Engineer: What surface of the target does the binder cover?

Analyst: It covers strands and adjoining loops on the TRAM domain of RimO, the ribosomal protein uS12 methylthiotransferase of Leptospira biflexa serovar Patoc. Acidic side chains mingle there with tyrosines and small hydrophobic residues.

Engineer: The target sequence is: QNRIGKIYPCVVDEVLDDGAIVRRLQDAPEIDEVVYVETKDLKLGQFGKVRVDSFYELDMSGTWVD

The starting antibody Fv is: VH: QVQLQESGPGLVKPSETLSLTCTVSGGSISQGGFRWGWIRQPPGKGLEWIGSISSDGNTKYNPSLKSRVTISVDTSKNQFSLKMNSMTAADTAVYYCARLFFVISKGDGYRKTTAADYWGQGTLVTVSS VL: QSALTQPPSVSGAPGQRVAISCTGSSANIGGGYSVHWYQQLPRTAPKLLIYGANRRFSGVPDRFSGSQSGTSASLVITGLQPEDEADYFCQSYDHSLKADVFGTGTKVTVL

The two are predicted to dock like this:
């Protein structure tokens, strides 16, 4: 399945120094497929959208979309 | 396939500024999800991370070099660049540009890191009068 | 002086096993920053071999494996072949230096 370039509704699961880890909605909370974004100032539990930009095995990175 | 190619002068006089450009082909800097980095290697020695830049211009620099390093990106040319002021003989090295990807390892308990998956072929910069 | 230390050299005969250590500290490997490994053939750019401690990069033979524990990491090459003769570097992040750091490098010689 080609996820690159797709935009998904998401929630912030973890806030990091220079970014955050987000989980796409409709994935169960115990699913380990997450997306790293380099967006600052996101808050734990914040809803939004993420565009998936890269995919390395199970690791994704992307861009927070307002 | 993504390819990176360094360009710039091979000889720099002491105290002058090094200026290098990395041209990316087979992929787009503006895509996001990666950082674009500079790494150097003095002849016969190890590797030193210089710094990196994201597609939107966010820079990170090795603090030991930060006072004299500037990395910039031009997404319209699919290029990123390194400037390093006040060059000395100690700065003689092969300079590499590289694409950096994020290693998340969520399930393994590791913290976020970056690794370099594509490298340019490198360009030797000699600092000599 | 280096944040990550490797033995300067290791050697083995074809078919043998060699191991390369990467010794760090609580500021890097011990702080939870996973180790990546690169192979550098003579007069070429480094190539990614292992990332995230133990994940092989695309196209890397399964005779290469990695691990980390505590403040150290290890790259193991089994079934050593002549083309494995190269320099090998580990990499991690050091939160005290606020920089990516590379190991001192290990030359693998195939006898």
């Amino acid at each position: 399945q080609n996820r690159i370039g797709k935009i998904y509704p998401c929630v912030v699961d973890e806030v990091l120094d220079d970014g955050a880890i987000v989980r796409r909605l409709q994935d169960a909370p115990e699913i380990d497929e997450v997306v790293y974004v380099e967006t600052k100032d996101l808050k734990l539990g914040q809803f939004g959208k993420v565009r998936v930009d890269s995919f390395y095995e199970l690791d994704m990175s992307g861009t927070w979309v307002d | 396939q993504v390819q990176l190619q360094e360009s710039g002068p091979g000889l720099v006089k002491p105290s002058e500024t090094l200026s290098l450009t990395c041209t990316v082909s087979g992929g787009s800097i503006s895509q996001g999800g990666f950082r674009w980095g500079w790494i150097r290697q003095p002849p016969g020695k190890g590797l030193e991370w210089i710094g990196s830049i994201s597609s939107d211009g966010n820079t990170k620099y090795n603090p030991s070099l930060k006072s004299r390093v500037t990395i910039s990106v031009d997404t319209s040319k699919n290029q990123f660049s390194l400037k390093m002021n006040s060059m000395t003989a100690a700065d003689t090295a092969v300079y590499y540009c590289a694409r950096l990807f994020f290693v998340i390892s969520k399930g393994d308990g590791y913290r976020k890191t970056t690794a370099a998956d594509y490298w340019g072929q490198g360009t030797l910069v000699t600092v000599s009068s | 002086q280096s944040a990550l230390t490797q033995p300067p050299s290791v050697s083995g005969a074809p078919g043998q096993r060699v191991a390369i250590s990467c010794t760090g500290s609580s500021a890097n490997i011990g702080g939870g920053y996973s180790v990546h490994w690169y192979q550098q053939l003579p007069r070429t750019a480094p190539k990614l071999l292992i990332y995230g401690a133990n994940r092989r990069f695309s196209g890397v033979p399964d005779r290469f494996s990695g691990s980390q524990s505590g403040t150290s990491a290890s790259l193991v090459i089994t079934g050593l072949q002549p083309e494995d003769e190269a320099d090998y570097f580990c990499q991690s992040y050091d939160h005290s230096l606020k920089a990516d750091v590379f190991g001192t490098g290990t030359k693998v010689t195939v006898l």

How should I read the outcomes?

Analyst: Structures and outcomes are computed, not measured, and reflect how a prediction model rates each variant's interface. Every variant is made from, and compared with, the best design so far, called the reference. Numbering is sequential along each chain, and residues without a heavy-chain or light-chain label belong to the target.

Engineer: What does heavy-chain S105H do in CDR-H3?

Analyst: It scores about level with the reference. The serine has no steady target contact, and the histidine only grazes Asp59, while heavy-chain Lys60 stops resting against Asp18.

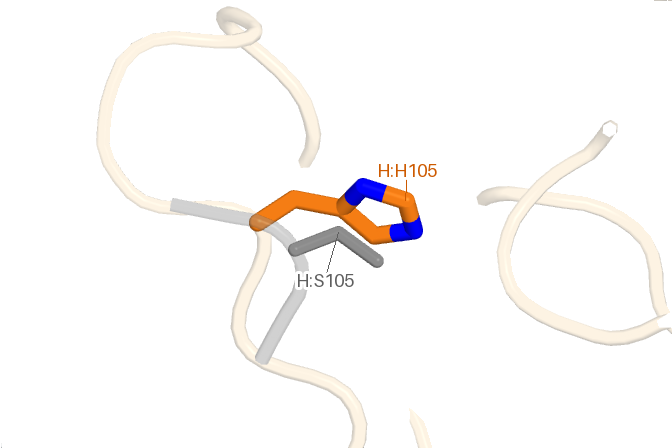
Heavy-chain S105H, old side chain gray and new orange, with no target residue near enough to appear in blue. These views use one predicted model apiece and draw its polar contacts as dashes; the discussion ignores those that don't recur across predictions.

Engineer: And light-chain R56L, in CDR-L2?

Analyst: Computed binding is essentially unchanged. Neither side chain reliably reaches the target, which may explain why the charge is dispensable.

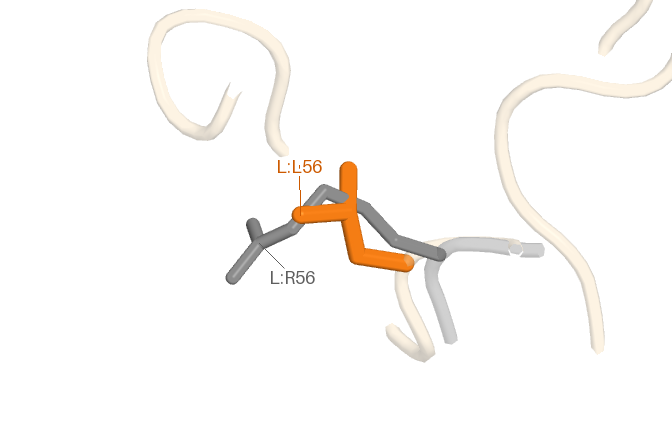
Light-chain R56L, with no target residue close enough to draw.

Engineer: Suppose light-chain R56L comes with heavy-chain F34M.

Analyst: The pair ties with the reference. In CDR-H1, phenylalanine lies against Ser54, which methionine merely brushes. Elsewhere, heavy-chain Lys106 gains a salt bridge to Asp13, with no net benefit.

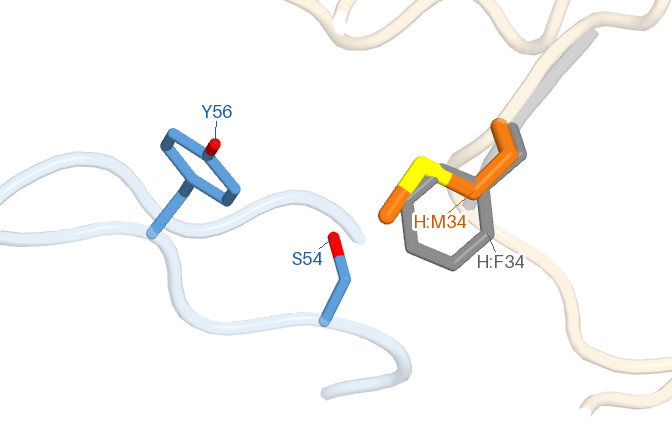
Heavy-chain F34M with target Ser54 and Tyr56.

Engineer: What about heavy-chain F101I/I104M/K112M, all in CDR-H3?

Analyst: It is about as likely to bind, by the model. The new isoleucine keeps contact with Tyr56, heavy-chain Met104 trades Tyr36 for Val34 while retaining the backbone hydrogen bond to Asp59, and heavy-chain Met112 still meets Tyr36. Heavy-chain Phe102 picks up Ser61, but Tyr56 loses other packing partners, so gains and losses may cancel.

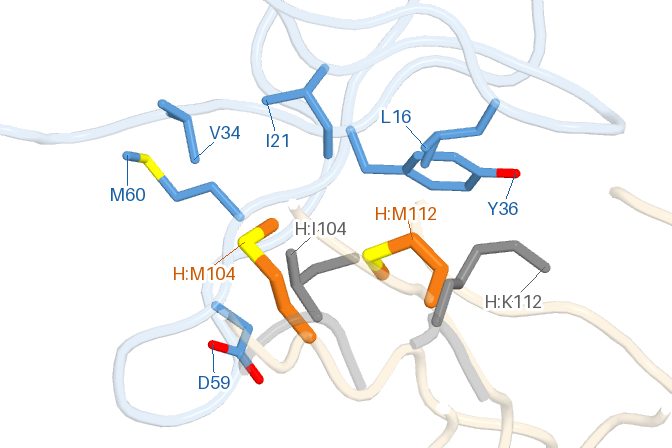
Heavy-chain I104M/K112M amid target Ile21, Val34, Tyr36 and Asp59.

Engineer: How does heavy-chain K112V fare?

Analyst: It scores far above the reference and is carried forward. Valine sits against Tyr36 as lysine did, but contacts appear elsewhere: heavy-chain Phe102 meets Ser61, heavy-chain Arg111 forms a salt bridge with Glu14, and light-chain His95 hydrogen-bonds to Asp17. A short, branched side chain may seat the loop better. Removing the charge seems insufficient, since the variant with methionine here gains nothing.

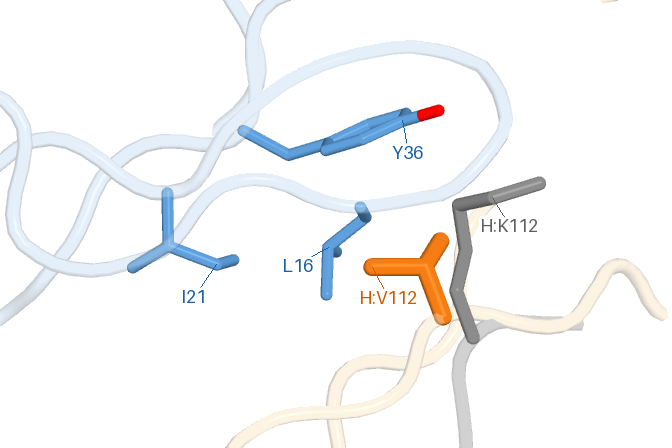
Heavy-chain K112V beside target Leu16, Ile21 and Tyr36.

Engineer: What follows from heavy-chain I104Y with light-chain Y51F?

Analyst: Computed binding goes down. The new tyrosine hydrogen-bonds to the backbone of Val34 and Met60, but gives up isoleucine's contact with Ile21 and backbone bond to Asp59. In the light-chain framework, phenylalanine lacks the hydroxyl that bonds to Glu57. The recent links to Glu14 and Asp17 also vanish, and either replacement could be responsible.

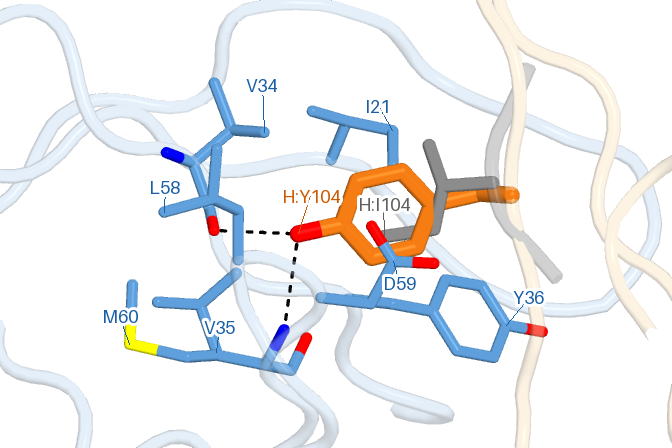
Heavy-chain I104Y with target Ile21, Val34, Tyr36, Asp59 and Met60.

Engineer: And heavy-chain F102V, in CDR-H3?

Analyst: The score hardly moves, so the reference stays. Phenylalanine spans Tyr36, Glu38 and Ser61, whereas valine reaches only Tyr36. Heavy-chain Lys60 loses its salt bridge to Asp18, but new contacts elsewhere with Leu16, Asp17 and Glu57 may compensate.

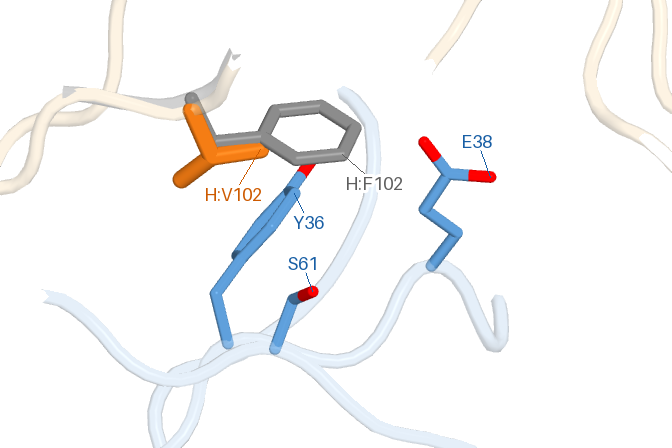
Heavy-chain F102V near target Tyr36, Glu38 and Ser61.

Engineer: What about heavy-chain F102D?

Analyst: That is predicted to diminish binding. Aspartate still touches Tyr36 but puts a negative charge near Glu38. Valine is tolerated despite similar lost contacts, so repulsion is a likelier cause than size.

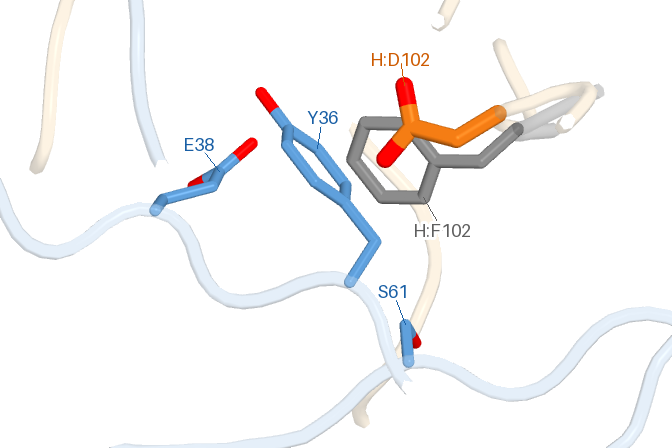
Heavy-chain F102D near target Tyr36, Glu38 and Ser61.

Engineer: What does light-chain H95K do in CDR-L3?

Analyst: It is comparable by the score and is not kept. A hydrogen bond to Asp17 becomes a salt bridge, perhaps offset by the loss of heavy-chain Arg111's bridge to Glu14 and light-chain Tyr51's packing against Glu57.

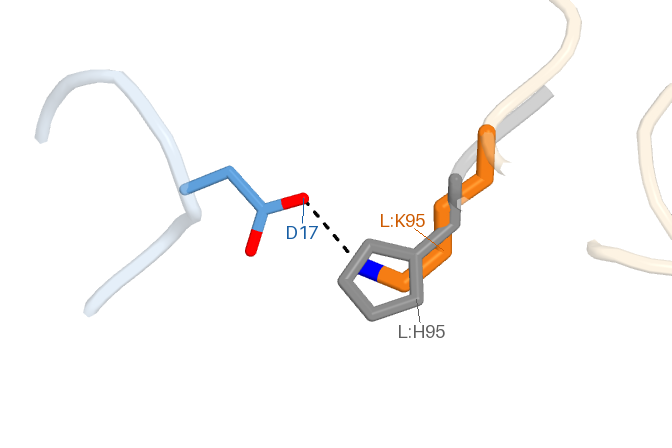
Light-chain H95K with target Asp17.

Engineer: How about heavy-chain G33Q/K60Y/I104V?

Analyst: It is far less likely to bind, by the model. In CDR-H1, glutamine adds hydrogen bonds to Asp53, Ser54 and Thr63 where glycine only skims the surface. In CDR-H2, tyrosine exchanges lysine's salt bridges with Asp18 and Glu38 for a hydrogen bond to Glu38. Valine keeps Asp59 but loses Ile21, Val34 and Tyr36. Lost charge pairing and hydrophobic cover may outweigh the new bonds, though no single replacement can be blamed.

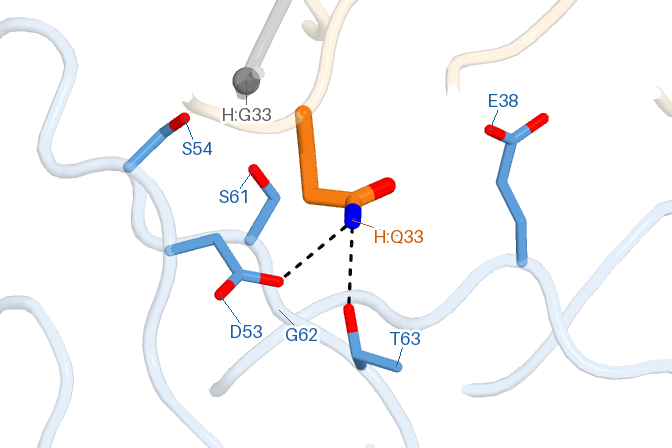
Heavy-chain G33Q with target Asp53, Ser54, Ser61, Gly62 and Thr63.

Engineer: And heavy-chain R35Y/I104L with light-chain F57Q?

Analyst: That variant scores below the reference. In CDR-H1, arginine's salt bridge to Glu38 becomes a hydrogen bond. Leucine holds Tyr36 and Asp59 but misses Ile21 and Val34, while the CDR-L2 glutamine turns a faint contact with Tyr56 into a hydrogen bond. Again charge pairing and packing decline together, so their effects cannot be separated.

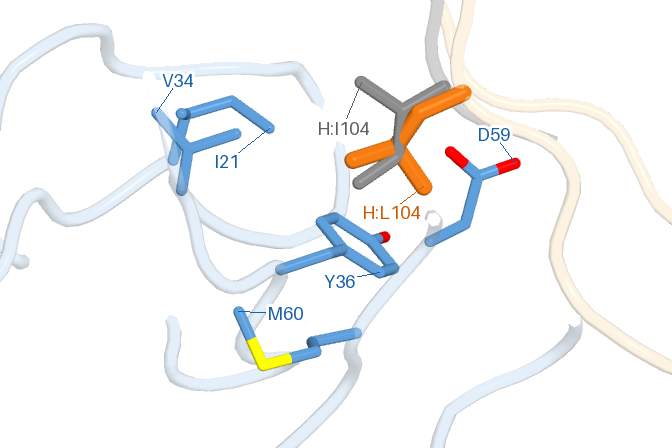
Heavy-chain I104L among target Ile21, Val34, Tyr36 and Asp59.

Engineer: What comes of heavy-chain D117F with light-chain H95K?

Analyst: Computed binding goes up, and both replacements join the reference. The CDR-H3 aspartate touches and hydrogen-bonds to Tyr56, whereas phenylalanine keeps only the packing. The lysine has no steady contact here and is neutral alone, which points toward the phenylalanine. An aromatic ring may suit Tyr56, and removing a negative charge may help against an acidic surface, despite some contacts lost elsewhere.

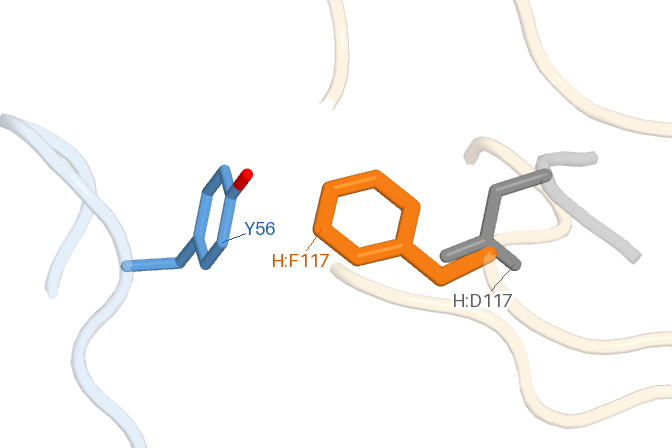
Heavy-chain D117F beside target Tyr56.

Engineer: What about heavy-chain S54T/V103A/Y110F?

Analyst: Predicted binding holds steady, and the reference stands. The first two positions only brush Glu38 and Asp59, respectively, before and after. At the third, in CDR-H3, phenylalanine loses tyrosine's hydrogen bonds to Arg23 and Asp32 but still covers Glu14, Ile21 and Val34. The ring may matter more than its hydroxyl, although new CDR-H1 bonds to Ser54 could mask a cost.

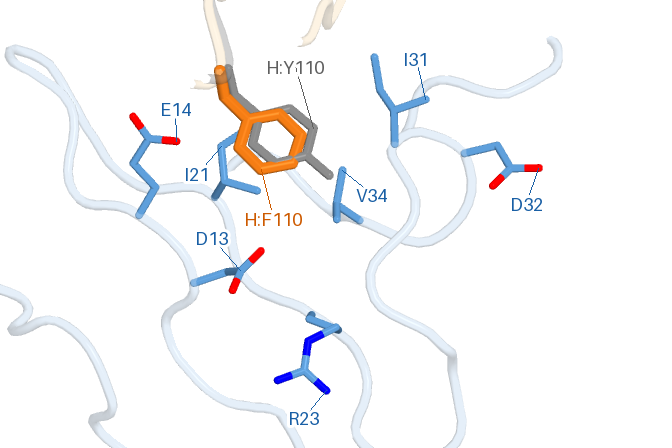
Heavy-chain Y110F with target Glu14, Ile21, Arg23, Asp32 and Val34.

Engineer: And heavy-chain V112L with light-chain F57K?

Analyst: The pair is inferior by the score. Leucine still meets Tyr36, but lysine scarcely reaches Tyr56, where phenylalanine rests. Heavy-chain Phe102 also loses Glu38 and Ser61, and heavy-chain Lys60 its bridge to Glu38. The larger leucine may shift the loop, or the missing ring may be the cost.

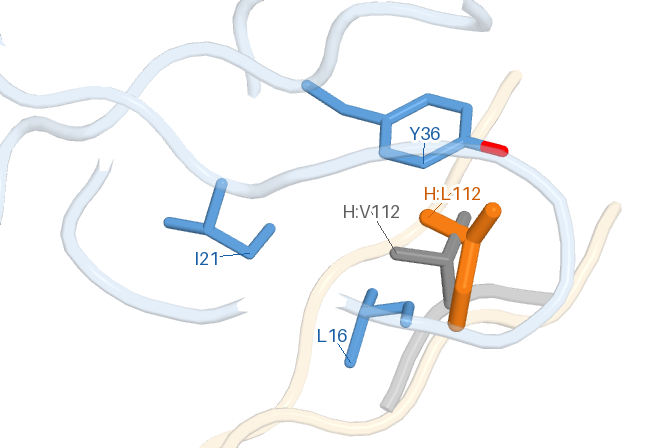
Heavy-chain V112L beside target Leu16, Ile21 and Tyr36.

Engineer: How does heavy-chain D56K/V103K with light-chain K98N fare?

Analyst: It is predicted to boost binding and becomes the reference. Heavy-chain Lys103, in CDR-H3, lies against Asp59 and forms a salt bridge where valine hardly reaches, while light-chain Arg55 switches its bridge from Asp59 to Glu57. The other positions start without steady contacts. Now heavy-chain Lys56, in CDR-H2, sits near the like-charged Arg51, and light-chain Asn98, in CDR-L3, grazes Asp18. The new charge pairing is a plausible explanation, but no variant isolates it.

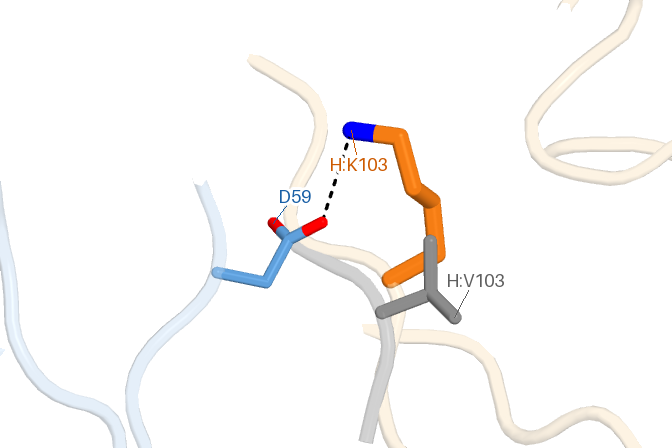
Heavy-chain V103K with target Asp59.

Engineer: Which design is best overall?

Analyst: This last reference, carrying heavy-chain D56K/V103K/K112V/D117F and light-chain H95K/K98N. It scores far above the start, with a confidently predicted interface.

Its sequence is: VH: QVQLQESGPGLVKPSETLSLTCTVSGGSISQGGFRWGWIRQPPGKGLEWIGSISSKGNTKYNPSLKSRVTISVDTSKNQFSLKMNSMTAADTAVYYCARLFFKISKGDGYRVTTAAFYWGQGTLVTVSS VL: QSALTQPPSVSGAPGQRVAISCTGSSANIGGGYSVHWYQQLPRTAPKLLIYGANRRFSGVPDRFSGSQSGTSASLVITGLQPEDEADYFCQSYDKSLNADVFGTGTKVTVL

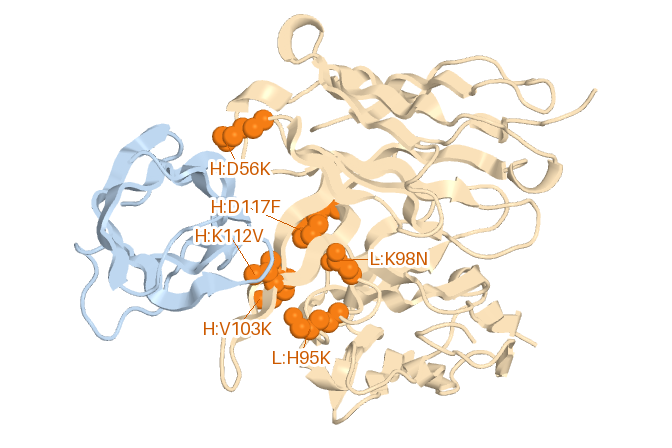
The final complex, target pale blue and binder pale orange, with side chains that differ from the start as orange spheres.

Engineer: So what does this target want from a binder?

Analyst: The predictions favor a closely fitted hydrophobic CDR-H3 over Ile21, Val34 and Tyr36. The clearest evidence is for compact valine at heavy-chain 112. Heavy-chain Ile104 and an aromatic ring at heavy-chain 110 complete that cover, while heavy-chain 102 accepts phenylalanine or valine. Around Tyr56, the favored design gathers aromatic rings: heavy-chain Phe101 and Phe117, and light-chain Tyr51 and Phe57.

They also favor positive partners for the target's acids: heavy-chain Arg35 for Glu38, heavy-chain Lys60 for Asp18, heavy-chain Lys103 for Asp59 and light-chain Arg55 for Glu57. They argue against a negative charge beside Glu38 and, less certainly because the replacements come in groups, against trading salt bridges or hydrophobic packing for extra hydrogen bonds.